# Designing a minibinder against a Methylophaga DNA repair protein

The target is methylated-DNA--[protein]-cysteine S-methyltransferase from Methylophaga, or possibly one domain of it.

Target sequence: MVFYELGISSLGCLLVARNNRAICFVALADDPDLLVEHLQEKYPHAKQQQNDTLLTSYLIRILNYIESPKGELDLPIEMEGTTFQKSVWMTLQQVPVGQTRTYTELANMLGKPSAVRAVANACAANSLALLVPCHRIVNKNGTLSGYRWGVERKQILLGREKALLTV

Starting binder, 68 residues: SEIKEFVDDNIGAYLPDSILPRFQRRLARATTKKEYQEILRQVGRENPKAREDIAELRKEVEEFDDDQ

The site is largely polar. Target helices supply Thr83, Phe84, Arg117, Ala118 and Asn121, while its loops supply Thr82 and the stretch from Lys112 to Ala115. The binder meets this surface with helix 1, the following loop and helix 4.

All structures, and every rise or fall in binding, come from computation and have not been checked by experiment. Each candidate makes one or more swaps in the current lead, the best design so far, and is compared with it.

## 1. Asp53 to Asn

Q: Binder Asp53, in helix 4, lies against target Arg117, forms a salt bridge with it and hydrogen-bonds to target Asn121. What happens when it becomes Asn?

A: Predicted binding is weaker, and the starting design remains the lead. The candidate has no reliable placement on the target. Asn keeps the size of Asp but lacks its charge, which suggests that a negative charge beside Arg117 helps here.

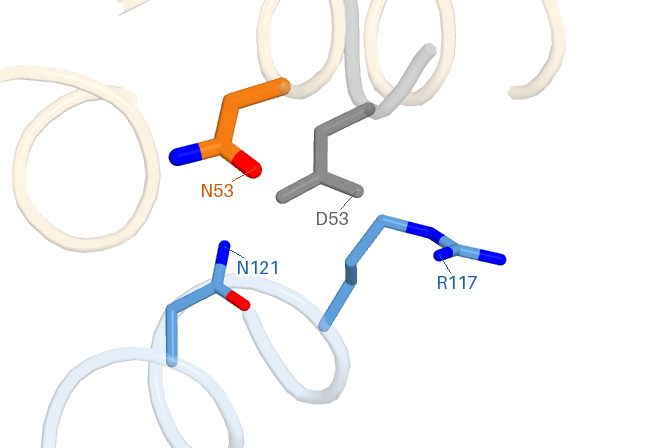
Asp53 to Asn, overlaid on the earlier pose, with the old side chain gray, the new one orange and target Arg117 and Asn121 blue. In every panel, a dashed line is a polar contact in that particular model; only those that persist from model to model count as bonds in the text.

## 2. Asn10 to Asp

Q: Binder Asn10, in helix 1, hydrogen-bonds to the backbone of target Ser114 and rests on target Ala115. How does Asp compare?

A: It scores below the lead and is dropped. Its contacts are uncertain. The Asn amide can donate a hydrogen bond, whereas the Asp carboxylate only accepts, so this target loop may prefer a neutral donor.

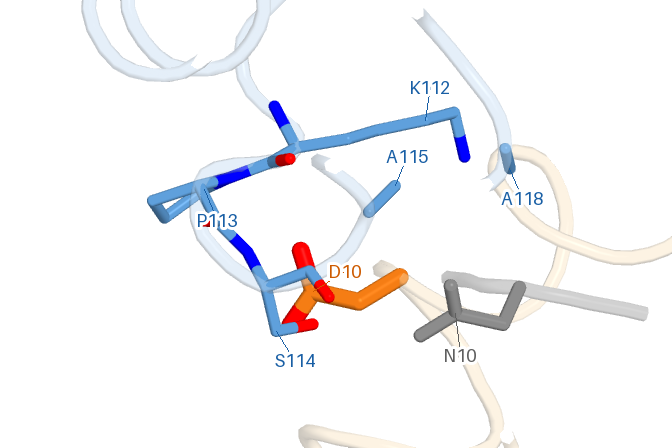
Asn10 to Asp, overlaid on the earlier pose, with target Lys112 through Ala115 and Ala118.

## 3. Asp17 to Glu and Glu56 to Phe

Q: Asp17, in the binder's loop, touches target Thr82 and hydrogen-bonds to the backbone and side chain of target Thr83. Binder Glu56, in helix 4, leans on target Arg117. What follows from lengthening the first to Glu and making the second Phe?

A: A predicted loss, so neither swap is kept. No dependable bound arrangement emerges. The longer acid may overshoot Thr83, or the ring may suit its polar surroundings poorly, but the two effects cannot be separated.

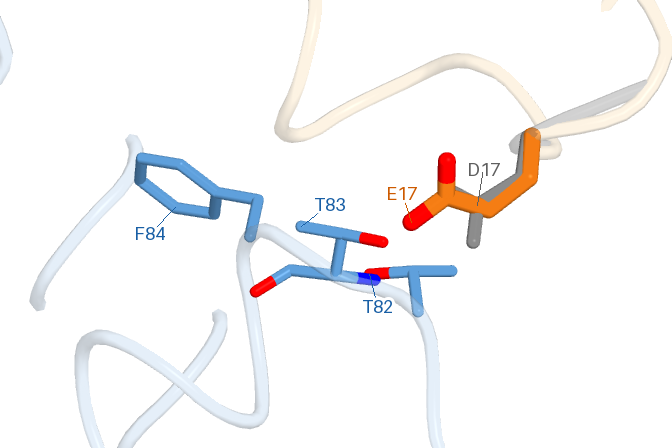
Asp17 to Glu, overlaid on the earlier pose, with target Thr82, Thr83 and Phe84.

## 4. Ala13 to Pro and Tyr14 to Phe

Q: In binder helix 1, Ala13 sits against target Phe84 and Ala118, while Tyr14 touches Ala118 and hydrogen-bonds to target Asn121. How do Pro and Phe fare in their places?

A: The pair underperforms in silico and is discarded. How it would dock is unclear. Proline tends to disrupt helices, and Phe lacks the hydrogen-bonding hydroxyl, so either could be responsible.

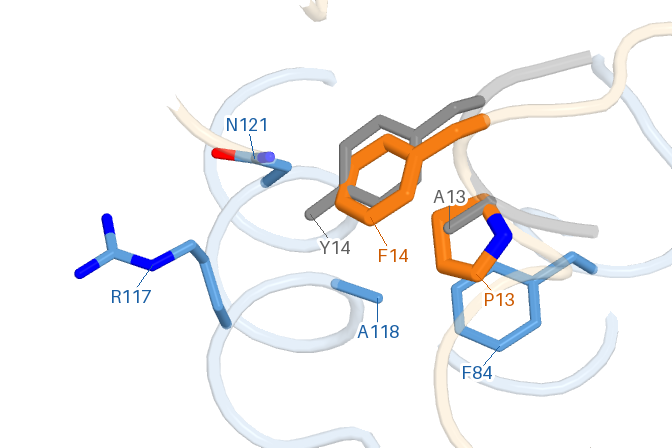
Ala13 to Pro and Tyr14 to Phe, overlaid on the earlier pose, with target Phe84, Arg117, Ala118 and Asn121.

## 5. Phe6 to Leu and Asp53 to Tyr

Q: Binder Phe6, in helix 1, rests on target Ser114, and binder Asp53 engages target Arg117 and Asn121. What do Leu6 and Tyr53 do together?

A: The modelled interaction gets weaker, and the lead stands. The new contacts cannot be read reliably. Losing the Asp53 charge is a plausible cause, as in candidate 1, though the bulk of Tyr or the smaller Leu6 may contribute.

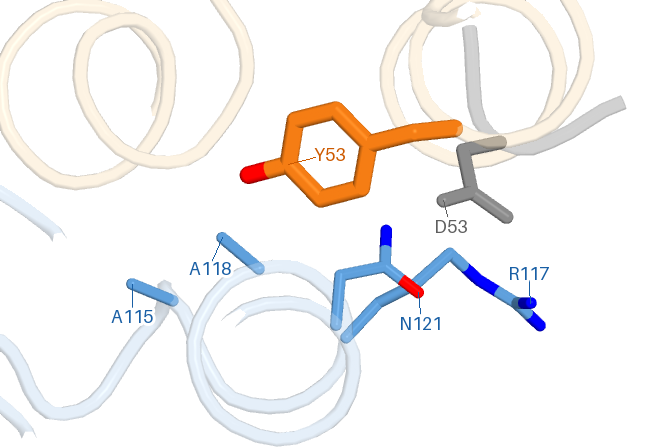
Asp53 to Tyr, overlaid on the earlier pose, with target Ala115, Arg117, Ala118 and Asn121.

## 6. Ala13 to Gly

Q: The methyl group of binder Ala13 meets target Phe84 and Ala118. What happens when Gly removes it?

A: The predicted gain is large, and this candidate becomes the current lead. Gly13 only grazes those residues, but new bonds appear elsewhere. Binder Asn10 adds a hydrogen bond to the target Ser114 side chain, binder Tyr14 bonds to the Ala118 backbone, and binder Glu56 forms a salt bridge with target Arg117.

Glycine usually costs helix stability. Here, removing the methyl probably lets the binder settle so that its polar groups reach their partners, which would outweigh that cost.

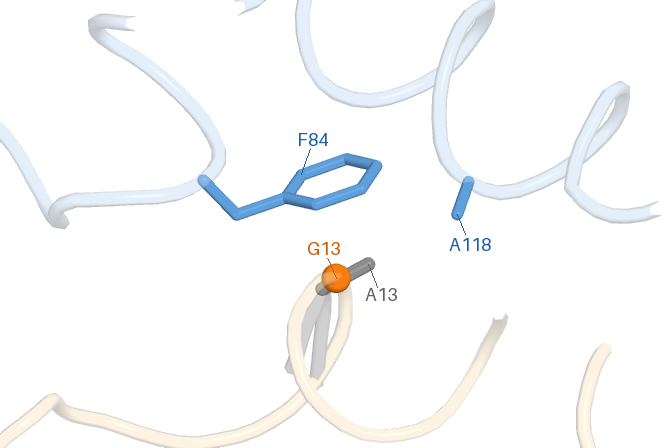
Ala13 to Gly, with target Phe84 and Ala118.

## 7. Phe6 to His and Tyr14 to Phe

Q: Binder Phe6 touches target Ser114, and binder Tyr14 lies on target Ala118 and bonds to its backbone. What if the first ring becomes the more polar His and the second the less polar Phe?

A: The candidate scores below the lead and is set aside. His6 hydrogen-bonds to Ser114, while Phe14 contacts target Arg117 and Ala118 without the backbone bond. Binder Asn10 loses its bond to the Ser114 side chain, and binder Glu56 its salt bridge. The Tyr hydroxyl may help align the interface, although His6 could also be competing for Ser114.

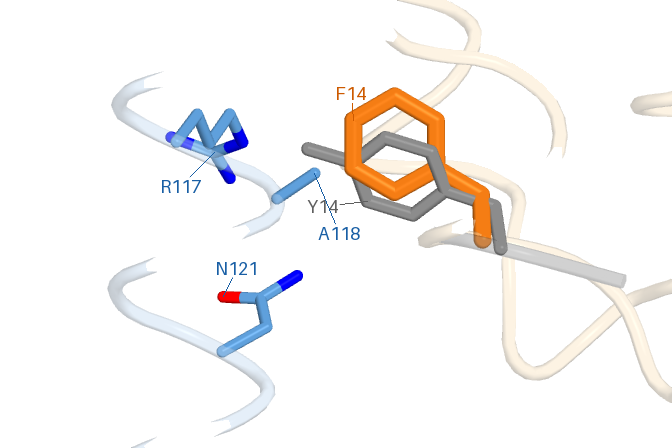
Tyr14 to Phe, with target Arg117, Ala118 and Asn121.

## 8. Ala28 to Gly and Glu56 to Leu

Q: Binder Ala28, in helix 2, has no lasting contact with the target, whereas binder Glu56 touches target Arg117 and pairs with its charge. What do Gly28 and Leu56 bring?

A: Predicted binding is much weaker, and the lead is unchanged. The binder finds no convincing position. A hydrophobic residue beside Arg117 is the likelier cause, though this pair alone cannot establish that.

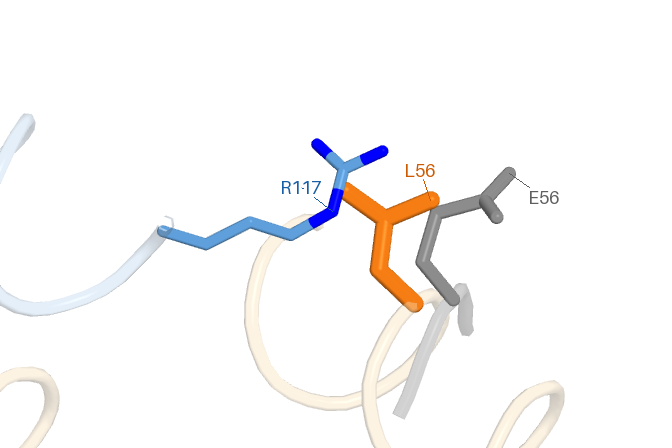
Glu56 to Leu, overlaid on the earlier pose, with target Arg117.

## 9. Asp9 to Leu and Asn10 to Tyr

Q: In helix 1, binder Asp9 touches target Lys112 and hydrogen-bonds to target Ser114. Binder Asn10 bonds to the backbone and side chain of Ser114 and contacts target Ala115. How does this loop receive Leu9 and Tyr10?

A: There is a large predicted loss, and both swaps are dropped. The modelled complex is too uncertain to assign contacts. Small polar residues probably fit this loop better than bulky, more hydrophobic ones, but neither swap can be singled out.

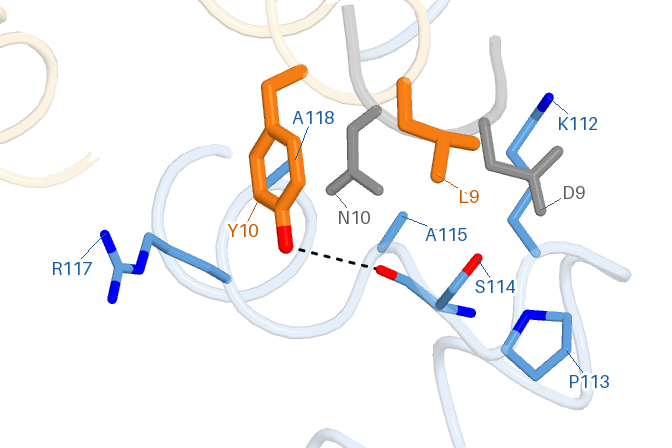
Asp9 to Leu and Asn10 to Tyr, with target Lys112 through Ala115, Arg117 and Ala118.

## 10. Glu56 to Leu

Q: Binder Glu56 lies along target Arg117 in a salt bridge. What does Leu do when it is the only swap?

A: It scores far below the lead and is rejected, again without a trustworthy placement. This swap is thus enough to account for candidate 8. A branched hydrocarbon is probably a poor neighbor for the charged, water-loving end of Arg117.

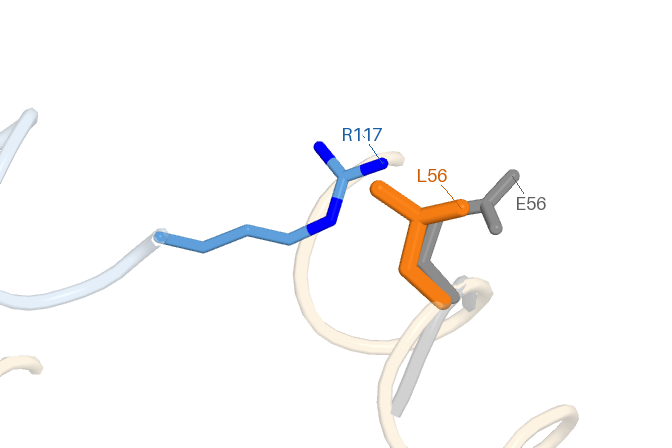
Glu56 to Leu alone, overlaid on the earlier pose, with target Arg117.

## 11. Gly44 to Leu

Q: Binder Gly44, in helix 3, makes no consistent target contact. What is the effect of Leu there?

A: The modelled interaction gets much weaker, so Gly44 stays. Leu44 does not engage the target either, yet binder Asn10 loses its bond to the target Ser114 side chain, and binder Asp53 its bond to target Asn121. The added bulk may shift the binder's helices and so disturb the interface indirectly.

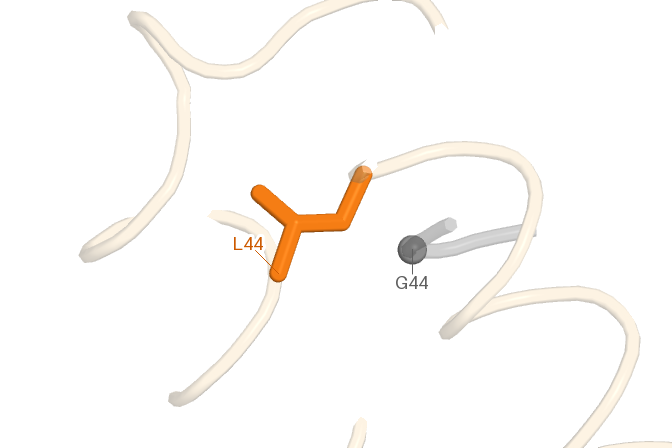
Gly44 to Leu, with no target residue near enough to draw.

## 12. Tyr14 to Gln and Asp17 to Glu

Q: Binder Tyr14 touches target Ala118 and bonds to its backbone. Binder Asp17 nestles against target Thr82 and Thr83, hydrogen-bonding to the latter. How do Gln14 and Glu17 compare?

A: They underperform by a wide margin in silico and are not retained. No clear binding geometry results. Both remain polar, so shape and reach may be at fault. Glu17 has now appeared in two losing pairs, which is suggestive but does not isolate it.

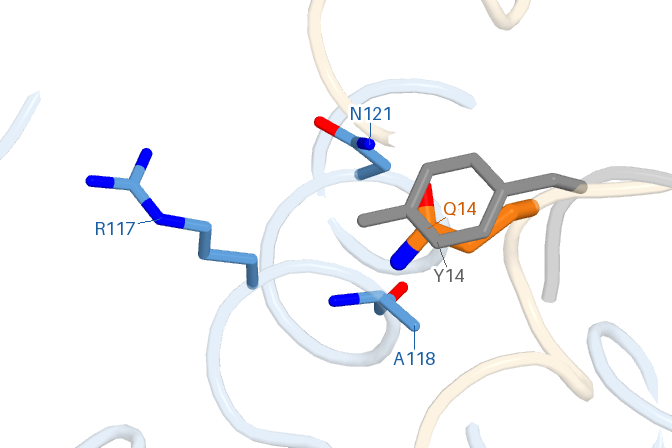
Tyr14 to Gln, overlaid on the earlier pose, with target Arg117, Ala118 and Asn121.

## 13. Glu5 to Lys and Ala28 to Gly

Q: Neither Glu5, in binder helix 1, nor Ala28, in binder helix 2, keeps contact with the target. What happens when they become Lys and Gly?

A: Predicted binding is stronger, and both swaps join Gly13 in the current lead. Lys5 just brushes target Gly111, Gly28 stays out of the interface, and binder Asn10 loses its bond to the target Ser114 backbone. These contacts do not explain the gain, and neither swap can take the credit alone.

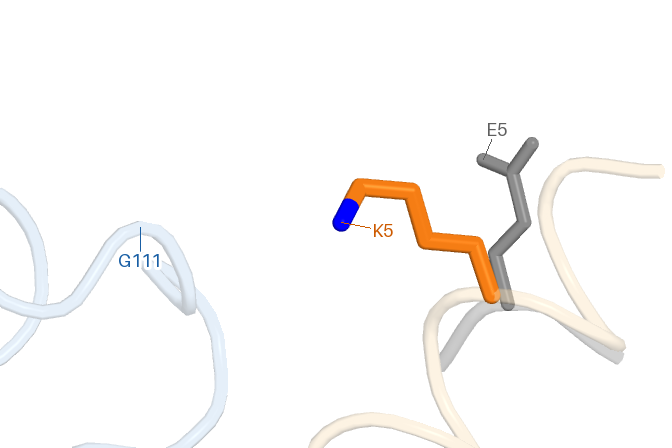
Glu5 to Lys, with target Gly111.

## 14. Asp17 to His

Q: Binder Asp17 contacts target Thr82 and Thr83, bonding to both the backbone and hydroxyl of Thr83. How does His fare here?

A: It brings a large predicted loss, and Asp17 is kept. The candidate cannot be placed with confidence. Thr83 lies at the start of a target helix, where a small carboxylate typically accepts backbone hydrogen bonds well. A larger, mostly neutral ring probably cannot reproduce that fit.

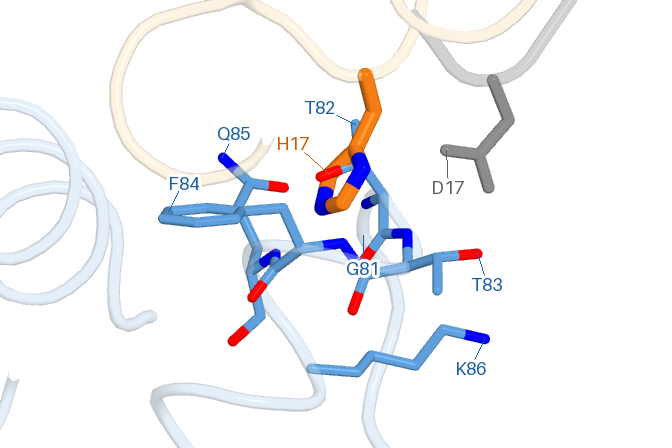
Asp17 to His, overlaid on the earlier pose, with target Gly81 through Lys86.

## 15. Ile19 to Leu

Q: Binder Ile19, in helix 2, has no regular partner on the target. What does its isomer Leu change?

A: Predicted binding is essentially unchanged, and the lead keeps Ile19. Leu19 also stays off the interface, and its similar size and hydrophobicity presumably preserve the fold.

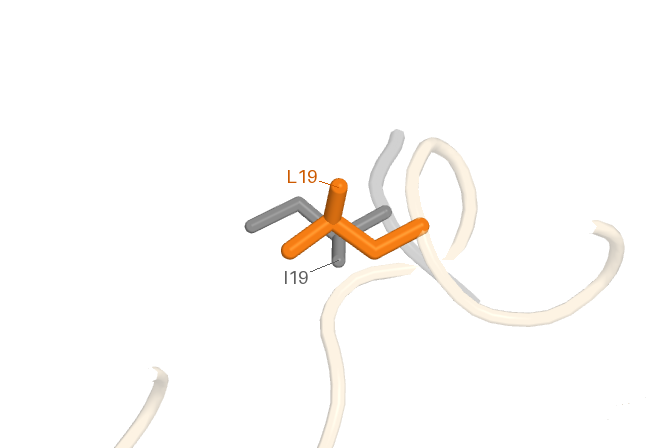
Ile19 to Leu, with no target residue near enough to draw.

## 16. Glu56 to Arg

Q: Binder Glu56 rests against target Arg117 and forms a salt bridge with it. What happens when Arg reverses the charge?

A: The candidate scores about level with the lead, which keeps Glu56. Arg56 still lies against Arg117, despite the nearby like charges. The salt bridge therefore seems dispensable. Since Leu fares so much worse, what matters is probably a long, flexible side chain with a polar tip.

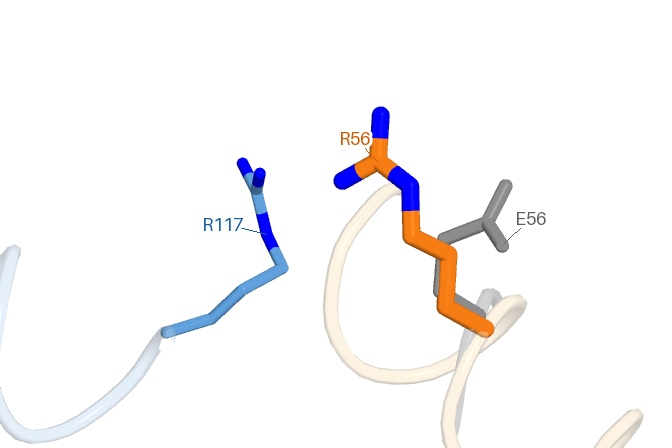
Glu56 to Arg, with target Arg117.

## What this target wants from a binder

The best design overall is candidate 13, which carries Glu5 to Lys, Ala13 to Gly and Ala28 to Gly. It scores far above the start, and its interface is predicted with confidence.

Final sequence: SEIKKFVDDNIGGYLPDSILPRFQRRLGRATTKKEYQEILRQVGRENPKAREDIAELRKEVEEFDDDQ

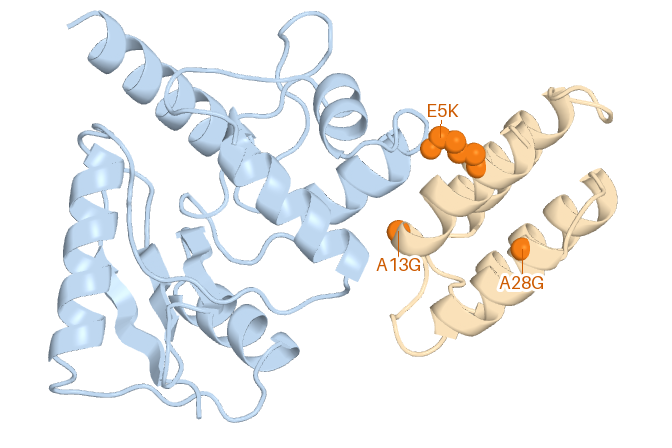
The final complex, with the target pale blue, the binder pale orange and the side chains that differ from the start as orange spheres.

The predictions favor short acids at binder positions 17 and 53, the first against target Thr82 and Thr83, the second against target Arg117 and Asn121. At binder position 56, also beside Arg117, they accept a long polar side chain of either charge.

Along binder helix 1, they favor a neutral amide at position 10 for target Ser114 and Ala115, and Gly at position 13, apparently for the room it leaves. Binder Phe6, Asp9 and Tyr14 complete the interface, on target Ser114, Lys112 and Ala118 respectively. These were changed only in pairs, so the case for keeping them is less direct, as is the case for binder Lys5 and Gly28 individually.

The predictions argue against removing the binder's acids at 17 or 53, putting an acid at 10, or placing a hydrophobic residue such as Leu at 56. They also disfavor bulk at binder position 44, even though it lies outside the interface.